The target was a glutaredoxin domain-containing protein from Spirochaetaceae.

Target sequence: MSYIESVDYKKVEGSKTKPALRVYALSTCAFCEKAMNFLKEHEYAYEYLFMDLIDREVKKSIKAELKEKHGSIPLFPLLVVDGEQAVSGFTEEKWRELLDIE

Starting nanobody, numbered sequentially along the chain: EVQLQASGGGFVQPGGSLRLSCAASGYTSSGYPMGWFRQAPGKEREFVSAIRWFRGTSTYYADSVKGRFTISRDNSKNTVYLQMNSLRAEDTATYYCAPTDIGPDGDFDPVFDYWGQGTQVTVSS

Predicted starting complex, target first:
Amino acid sequence: MSYIESVDYKKVEGSKTKPALRVYALSTCAFCEKAMNFLKEHEYAYEYLFMDLIDREVKKSIKAELKEKHGSIPLFPLLVVDGEQAVSGFTEEKWRELLDIE
Amino acid sequence: EVQLQASGGGFVQPGGSLRLSCAASGYTSSGYPMGWFRQAPGKEREFVSAIRWFRGTSTYYADSVKGRFTISRDNSKNTVYLQMNSLRAEDTATYYCAPTDIGPDGDFDPVFDYWGQGTQVTVSS
Repeated sequence: MSYIESVDYKKVEGSKTKPALRVYALSTCAFCEKAMNFLKEHEYAYEYLFMDLIDREVKKSIKAELKEKHGSIPLFPLLVVDGEQAVSGFTEEKWRELLDIE
Repeated sequence: EVQLQASGGGFVQPGGSLRLSCAASGYTSSGYPMGWFRQAPGKEREFVSAIRWFRGTSTYYADSVKGRFTISRDNSKNTVYLQMNSLRAEDTATYYCAPTDIGPDGDFDPVFDYWGQGTQVTVSS
């Protein structure tokens, strides 16, 4: 199992359980808070991880796996959809597009 | 594309002062912790200073610059500054700014592999 699957994500309940959503964030990042509030407002279930609050070596391993899987990731939050598609940084427009919200 | 532009470098004598600026474009960086890093020729890049302002303002400094450098932020301009006073020859380096991961163990890493352009600071008599 990869490092990405070995950590304890925090889970947030929502009526929309598809697609599976995972957010990589920093606890010190206002845009990360805005992004997760956006998911809550649209009633998505999701799980998240605060990268700045986990063990440094685990953080480094997860960053390396995310980069390998999804390419260069310049900023948090990172939204991963069904473990496949990812978008870096929060704008409402990008996240609506990725999630097919109109 | 996300762009981080450090500016304000220059040539200065020991004991002098410089003020660096870090401006972001192509992405709104408000609310992110931001850091200054530097790299001298032949050396690894090292942490200099960081600031966060989400849920309270905190500033952080490498031991080698404490008391001489001051990091600050202009809320209205999405710009972070590094005021460098009492400059020494060992402060000579290319200075970079980046969104910064501030961990619980005091690690200050750039968020990922994003560095942007740097600004050269040269301290020489």

All structures and binding outcomes below were predicted by computation, and none was measured.

## Step 1

Y32K, R55I, I102V and D113S together were predicted to weaken binding, so the starting design remained the reference. Binder Tyr32 had rested against target Cys29, Phe31, Leu75 and Phe76, while binder Arg55 and Asp113 formed salt bridges with target Glu33 and Lys67, respectively. Losing any of these could have mattered, but the variant could not be placed reliably.

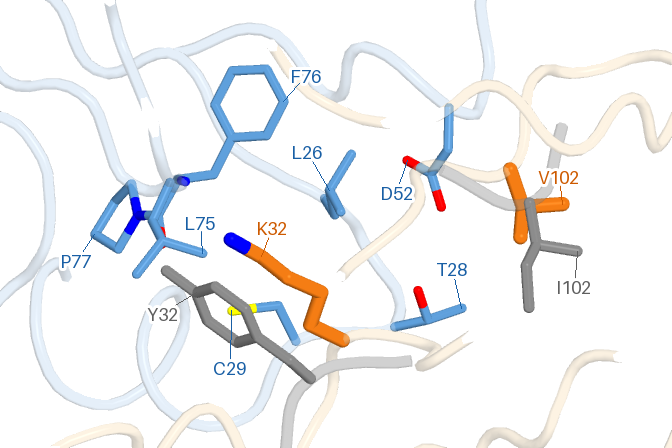
Y32K and I102V, overlaid on the reference pose near target Cys29, Asp52, Leu75 and Phe76, with old side chains gray, new ones orange and target residues blue. These views use one predicted model apiece and draw its polar contacts as dashes; the text goes by what most predictions agree on, which may be fewer bonds.

## Step 2

G31F, P33R, D101F and F112L were computed to be unfavorable as a set. The pose became uncertain. Possible costs included removing binder Asp101's salt bridges to target Lys59 and Lys63, and crowding binder Gly31's backbone hydrogen bond with target Ala30.

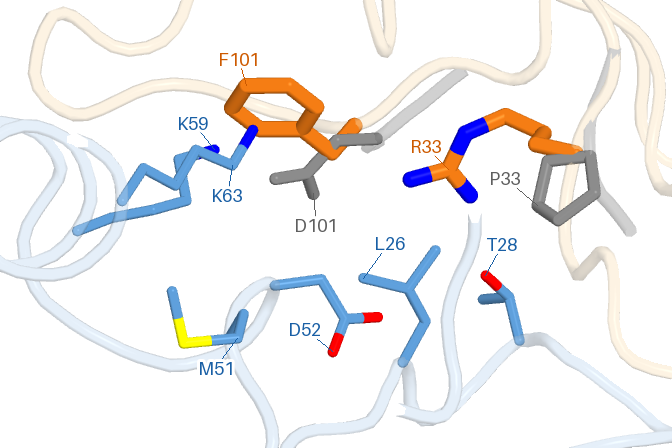
D101F and P33R, overlaid on the reference pose near target Thr28, Lys59 and Lys63.

## Step 3

D101N with P104Y gave a poorer predicted binder, without a dependable pose. Asparagine kept aspartate's size but lacked the charge that suited the target lysines. Tyrosine might also have reshaped the loop where binder Pro104 had met target Asp52 and Leu53.

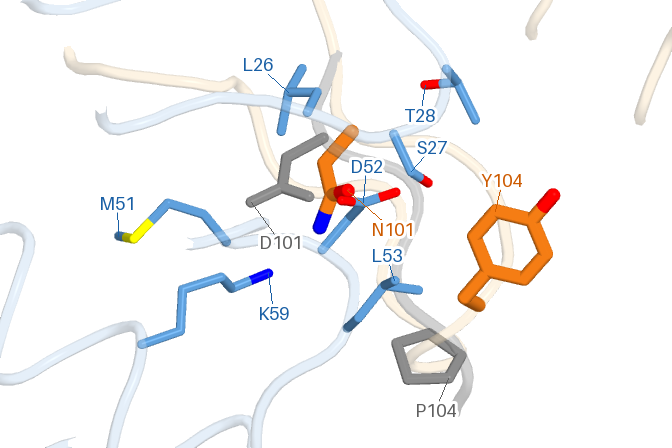
D101N and P104Y near target Asp52, Leu53 and Lys59.

## Step 4

Combining Y27G, S30T, R55Y and Y114F was expected to hurt. It removed binder Tyr27's ring from target Leu75 and the positive charge facing target Glu33. Either loss could have contributed, although the new contacts were unresolved.

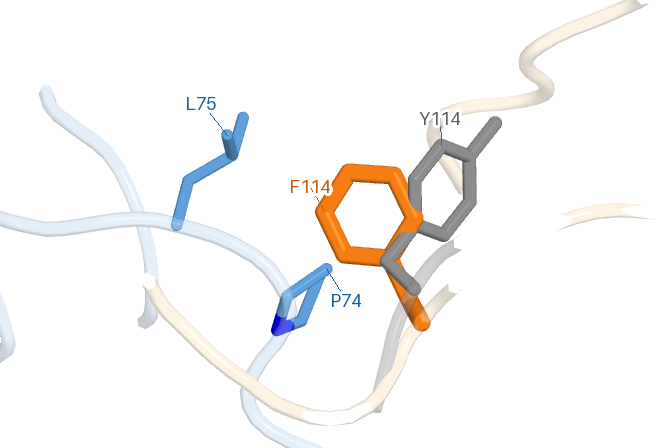
Y114F beside target Pro74 and Leu75.

## Step 5

P99Y and Y114R left predicted binding about the same and were not kept. Binder Tyr99 only grazed target Leu75, Arg114 lost the tyrosine's contact with target Pro74, and contacts with target Leu53 and Lys63 disappeared elsewhere. The contacts did not explain why this was tolerated.

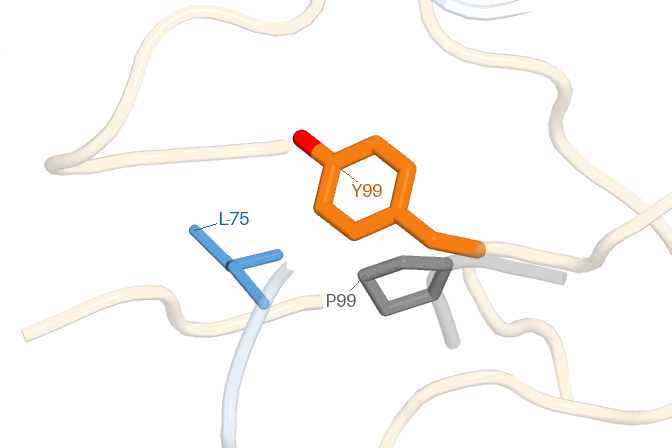
P99Y beside target Leu75.

## Step 6

V111S and F112N were predicted to strengthen binding, and this variant became the reference. Binder Ser111 kept the backbone hydrogen bond to target Lys63 but shed valine's packing against target Leu75 and Phe76. Binder Phe112 had lain against target Lys63, Ile73 and Phe76, whereas Asn112 met target Pro74 and hydrogen-bonded to its backbone. Giving that backbone a polar partner may have outweighed the lost hydrophobic contact, though neither substitution was tested alone.

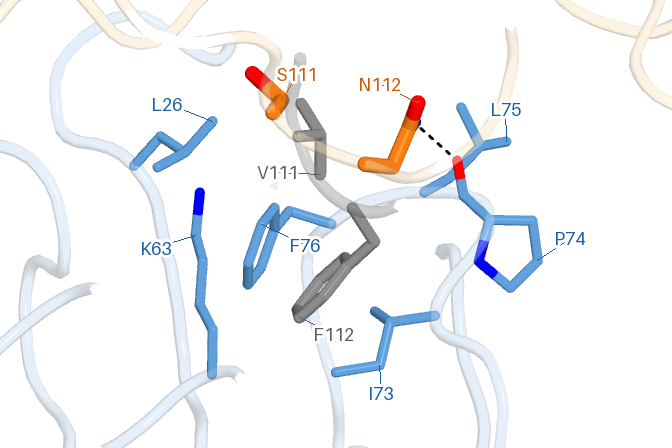
V111S and F112N among target Lys63, Ile73, Pro74, Leu75 and Phe76.

## Step 7

P33S, G106D, P110S and S111F produced a far poorer predicted binder, whose position was unclear. Replacing two prolines may have loosened the loops, and phenylalanine may have been too bulky where binder Ser111 had bonded to target Lys63.

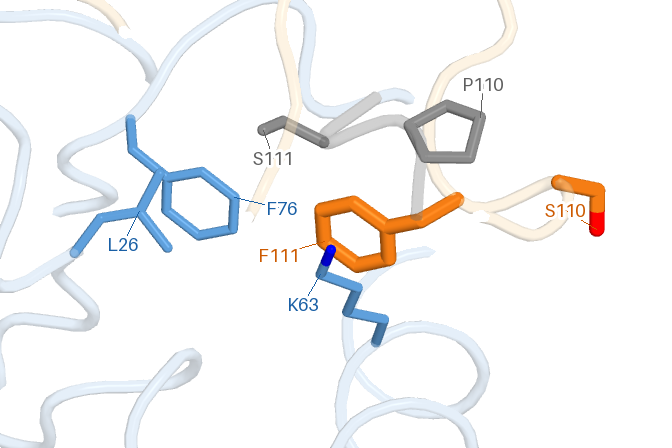
S111F and P110S, overlaid on the reference pose near target Leu26, Lys63 and Phe76.

## Step 8

F54T alone was computed to be strongly unfavorable. The ring of binder Phe54, in CDR2, had covered target Thr28, Cys29, Ala30 and Glu33. No trustworthy pose emerged, but threonine was probably too small to span that patch.

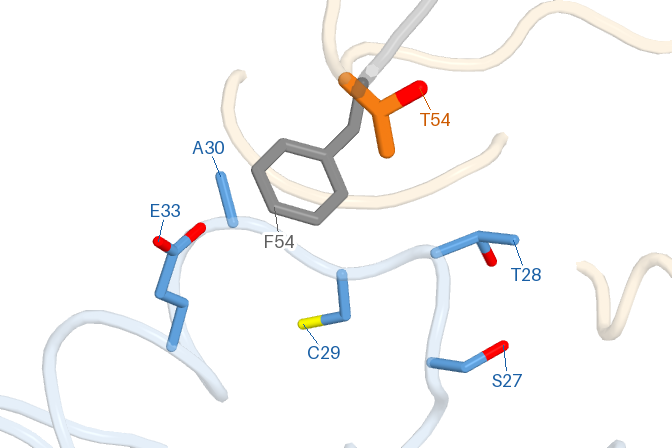
F54T beside target Thr28, Cys29, Ala30 and Glu33.

## Step 9

D101E was expected to help and was carried forward. Binder Glu101 preserved the salt bridges to target Lys59 and Lys63 and added packing against target Leu26 and Lys59, although binder Pro104 lost touch with target Leu53. The extra methylene probably let the charge reach the lysines while the side chain lay closer along the surface.

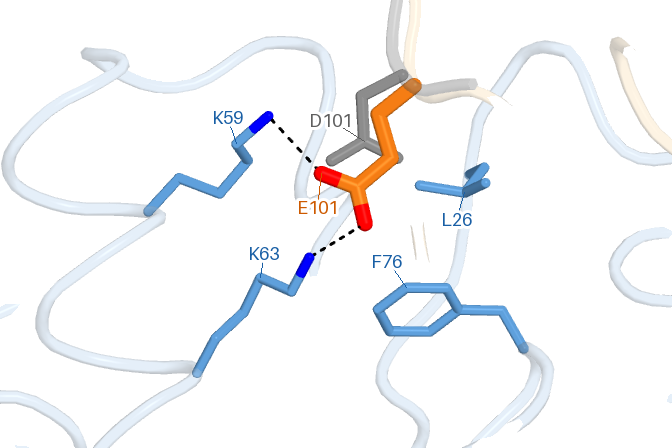
D101E among target Leu26, Lys59, Lys63 and Phe76.

## Step 10

T28S, P33T, D107E and Y114I made a better predicted binder, which became the reference. Binder Ile114 packed against target Pro74, which Tyr114 had by then stopped contacting steadily, and binder Pro104 regained target Leu53. Binder Ser28 still met target Phe31, while Thr33 only brushed target Thr28.

Binder Glu107 stayed against target Arg56 without the earlier salt bridge, and binder Tyr32 and Glu101 lost packing against target Phe76 and Lys59, respectively. The recovered hydrophobic contacts may have outweighed these losses, but no single substitution could be credited.

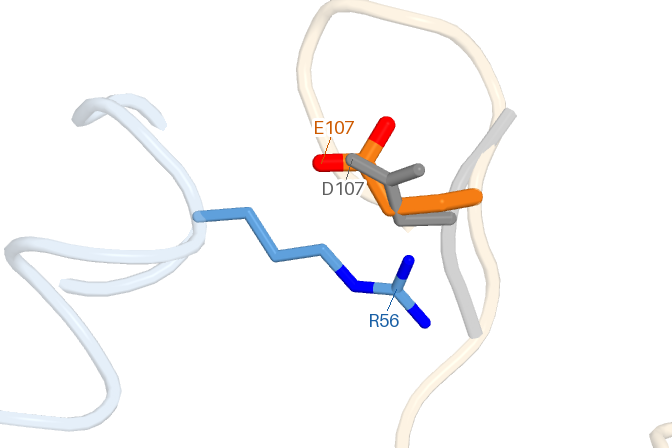
D107E beside target Arg56.

## Step 11

S29A was computed to be roughly neutral and was not adopted. Neither side chain made a lasting target contact, consistent with a position outside the interface.

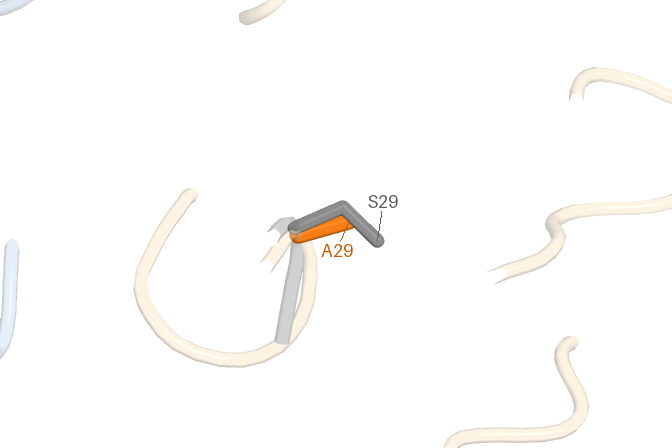
S29A, with no target residue close enough to be drawn.

## Step 12

R52N with F108W was predicted to weaken binding. Binder Asn52 kept little of arginine's contact with target Thr28, and Trp108 lost phenylalanine's faint touch on target Arg56. New contacts from binder Glu101 to target Asp52 and from binder Asp105 to target Arg56, the latter a salt bridge, apparently did not compensate.

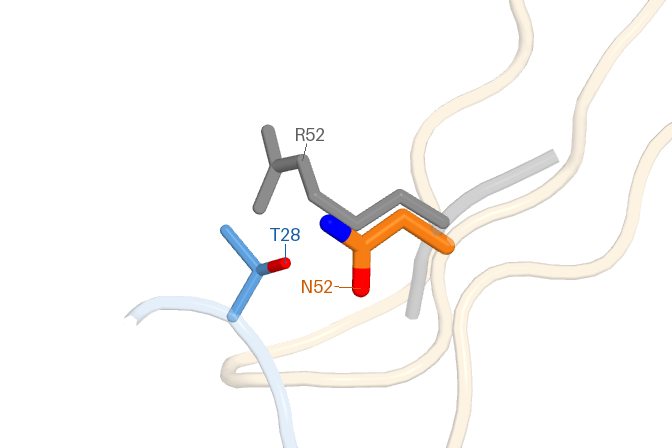
R52N beside target Thr28.

## Step 13

G31R, Y32F, G103A and F108Y were expected to hurt greatly, and the complex could not be modelled confidently. Arginine may have obstructed binder Gly31's close approach to target Ala30. Removing binder Tyr32's hydroxyl also presumably broke its hydrogen bond to the backbone of target Phe76.

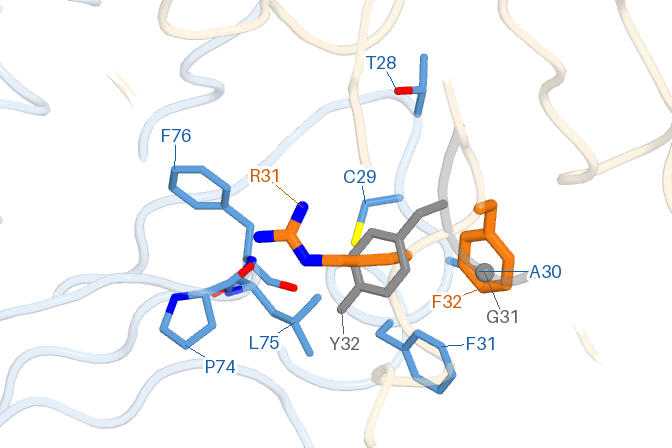
G31R and Y32F, overlaid on the reference pose near target Ala30, Phe31, Leu75 and Phe76.

## Step 14

G31T, S111L, N112Y and I114A were computed to be highly unfavorable. The set replaced binder residues hydrogen-bonded to target Ala30, Lys63 and Pro74, and trimmed the isoleucine resting on that proline. Crowding and lost packing were both plausible, but no reliable pose distinguished them.

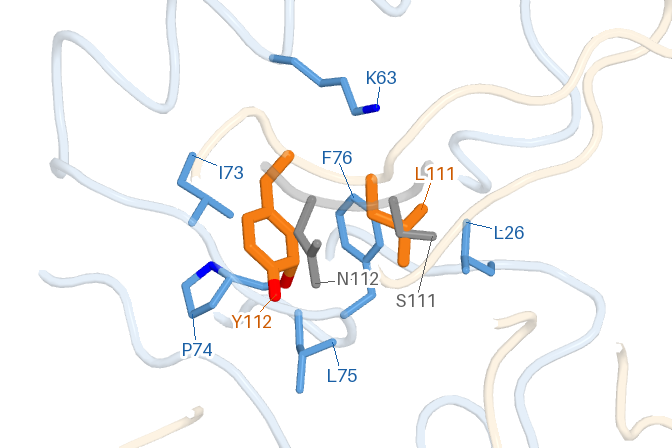
S111L and N112Y near target Lys63, Pro74 and Phe76.

## Step 15

With F54Y, predicted binding was essentially unchanged, and the reference kept phenylalanine. Binder Tyr54 still covered target Thr28 and Ala30, trading packing against target Cys29 and Glu33 for a hydrogen bond to Glu33. Alongside F54T, this suggested that the ring mattered and a hydroxyl was optional.

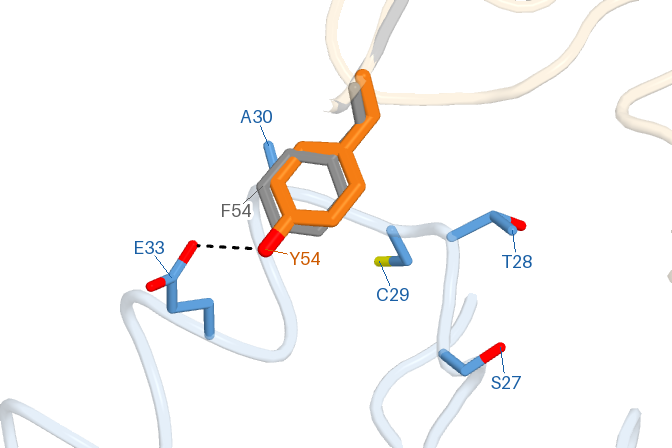
F54Y beside target Thr28, Cys29, Ala30 and Glu33.

## Step 16

P99V and I102V yielded a poorer predicted binder. Before and after, these positions only skimmed target Leu75 and Asp52, while binder Glu101 gained contact with Asp52. The contacts offered no explanation for the decline.

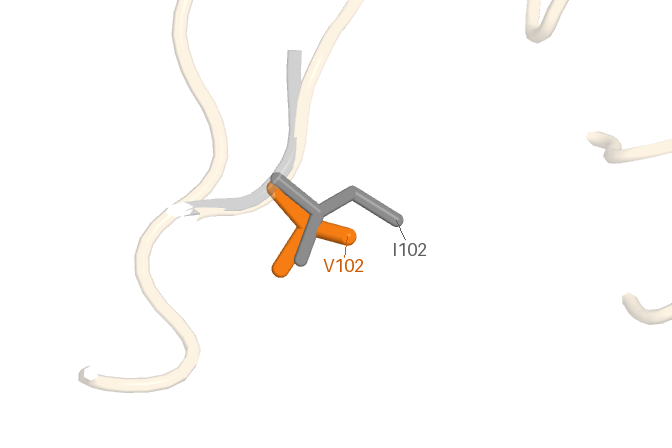
I102V, with no target residue near enough to be shown.

## Step 17

E101R and E107I were predicted to weaken binding sharply. The pose was uncertain, but reversing the charge at binder position 101 probably turned attraction to target Lys59 and Lys63 into repulsion. Isoleucine also removed a negative charge beside target Arg56.

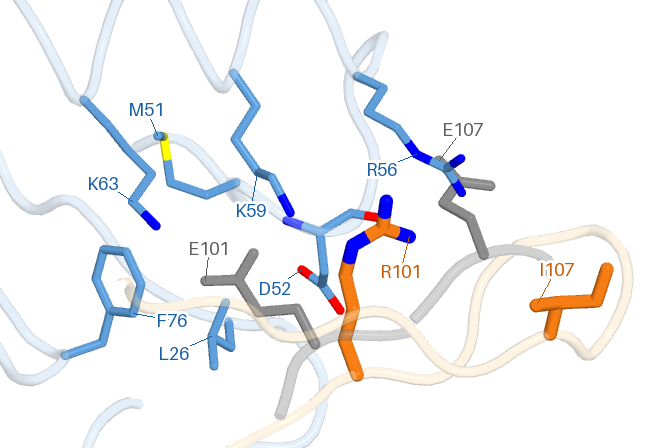
E101R and E107I near target Arg56, Lys59 and Lys63.

## Step 18

On its own, E101Y was expected to hurt severely. Binder Tyr101 lay against target Leu26, Asp52 and Lys59 and hydrogen-bonded to Lys59, but the salt bridges to the lysines were gone. Even a new bridge from binder Glu107 to target Arg56 did not offset this, suggesting that charge mattered more than packing at position 101.

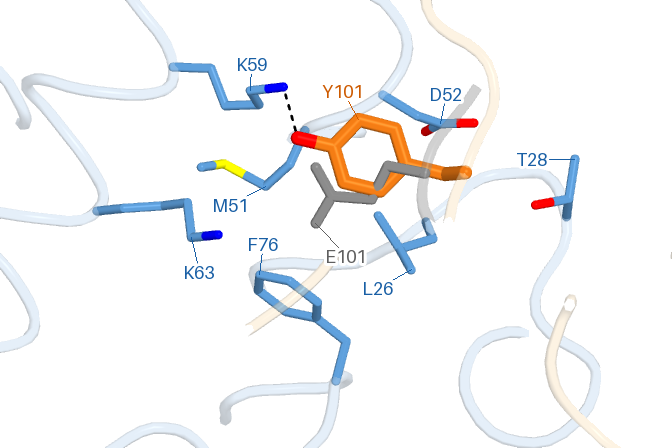
E101Y among target Leu26, Asp52, Lys59 and Lys63.

## Final design

The best design was the reference from step 10, carrying T28S, P33T, D101E, D107E, V111S, F112N and Y114I. It was a far better predicted binder than the start, with an interface modelled at moderate confidence.

Final sequence: EVQLQASGGGFVQPGGSLRLSCAASGYSSSGYTMGWFRQAPGKEREFVSAIRWFRGTSTYYADSVKGRFTISRDNSKNTVYLQMNSLRAEDTATYYCAPTEIGPDGEFDPSNDIWGQGTQVTVSS

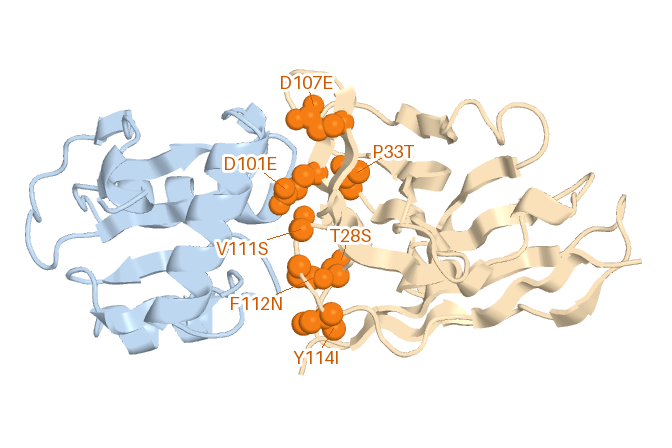
The final complex, with the target pale blue, the binder pale orange and side chains that differ from the start as orange spheres.

## What the predictions favored

The clearest preferences came from single substitutions. The predictions favored an acid at binder position 101, preferably glutamate, facing target Lys59 and Lys63, and an aromatic ring at binder position 54 over target Thr28 and Ala30.

Grouped substitutions gave less certain support for small polar residues at binder positions 111 and 112 and isoleucine at 114, around target Lys63 and Pro74. The final model also retained binder Gly31 and Tyr32 hydrogen-bonded to the target backbone. Salt bridges joined binder Arg55 to target Glu33, binder Asp109 to target Arg56 and Lys59, and binder Asp113 to target Lys67.

The predictions disfavored neutral or positive replacements at binder position 101 and loss of the ring at 54. Larger side chains at 31 and bulky ones at 111 also appeared only in poorer predicted binders, though always alongside other substitutions.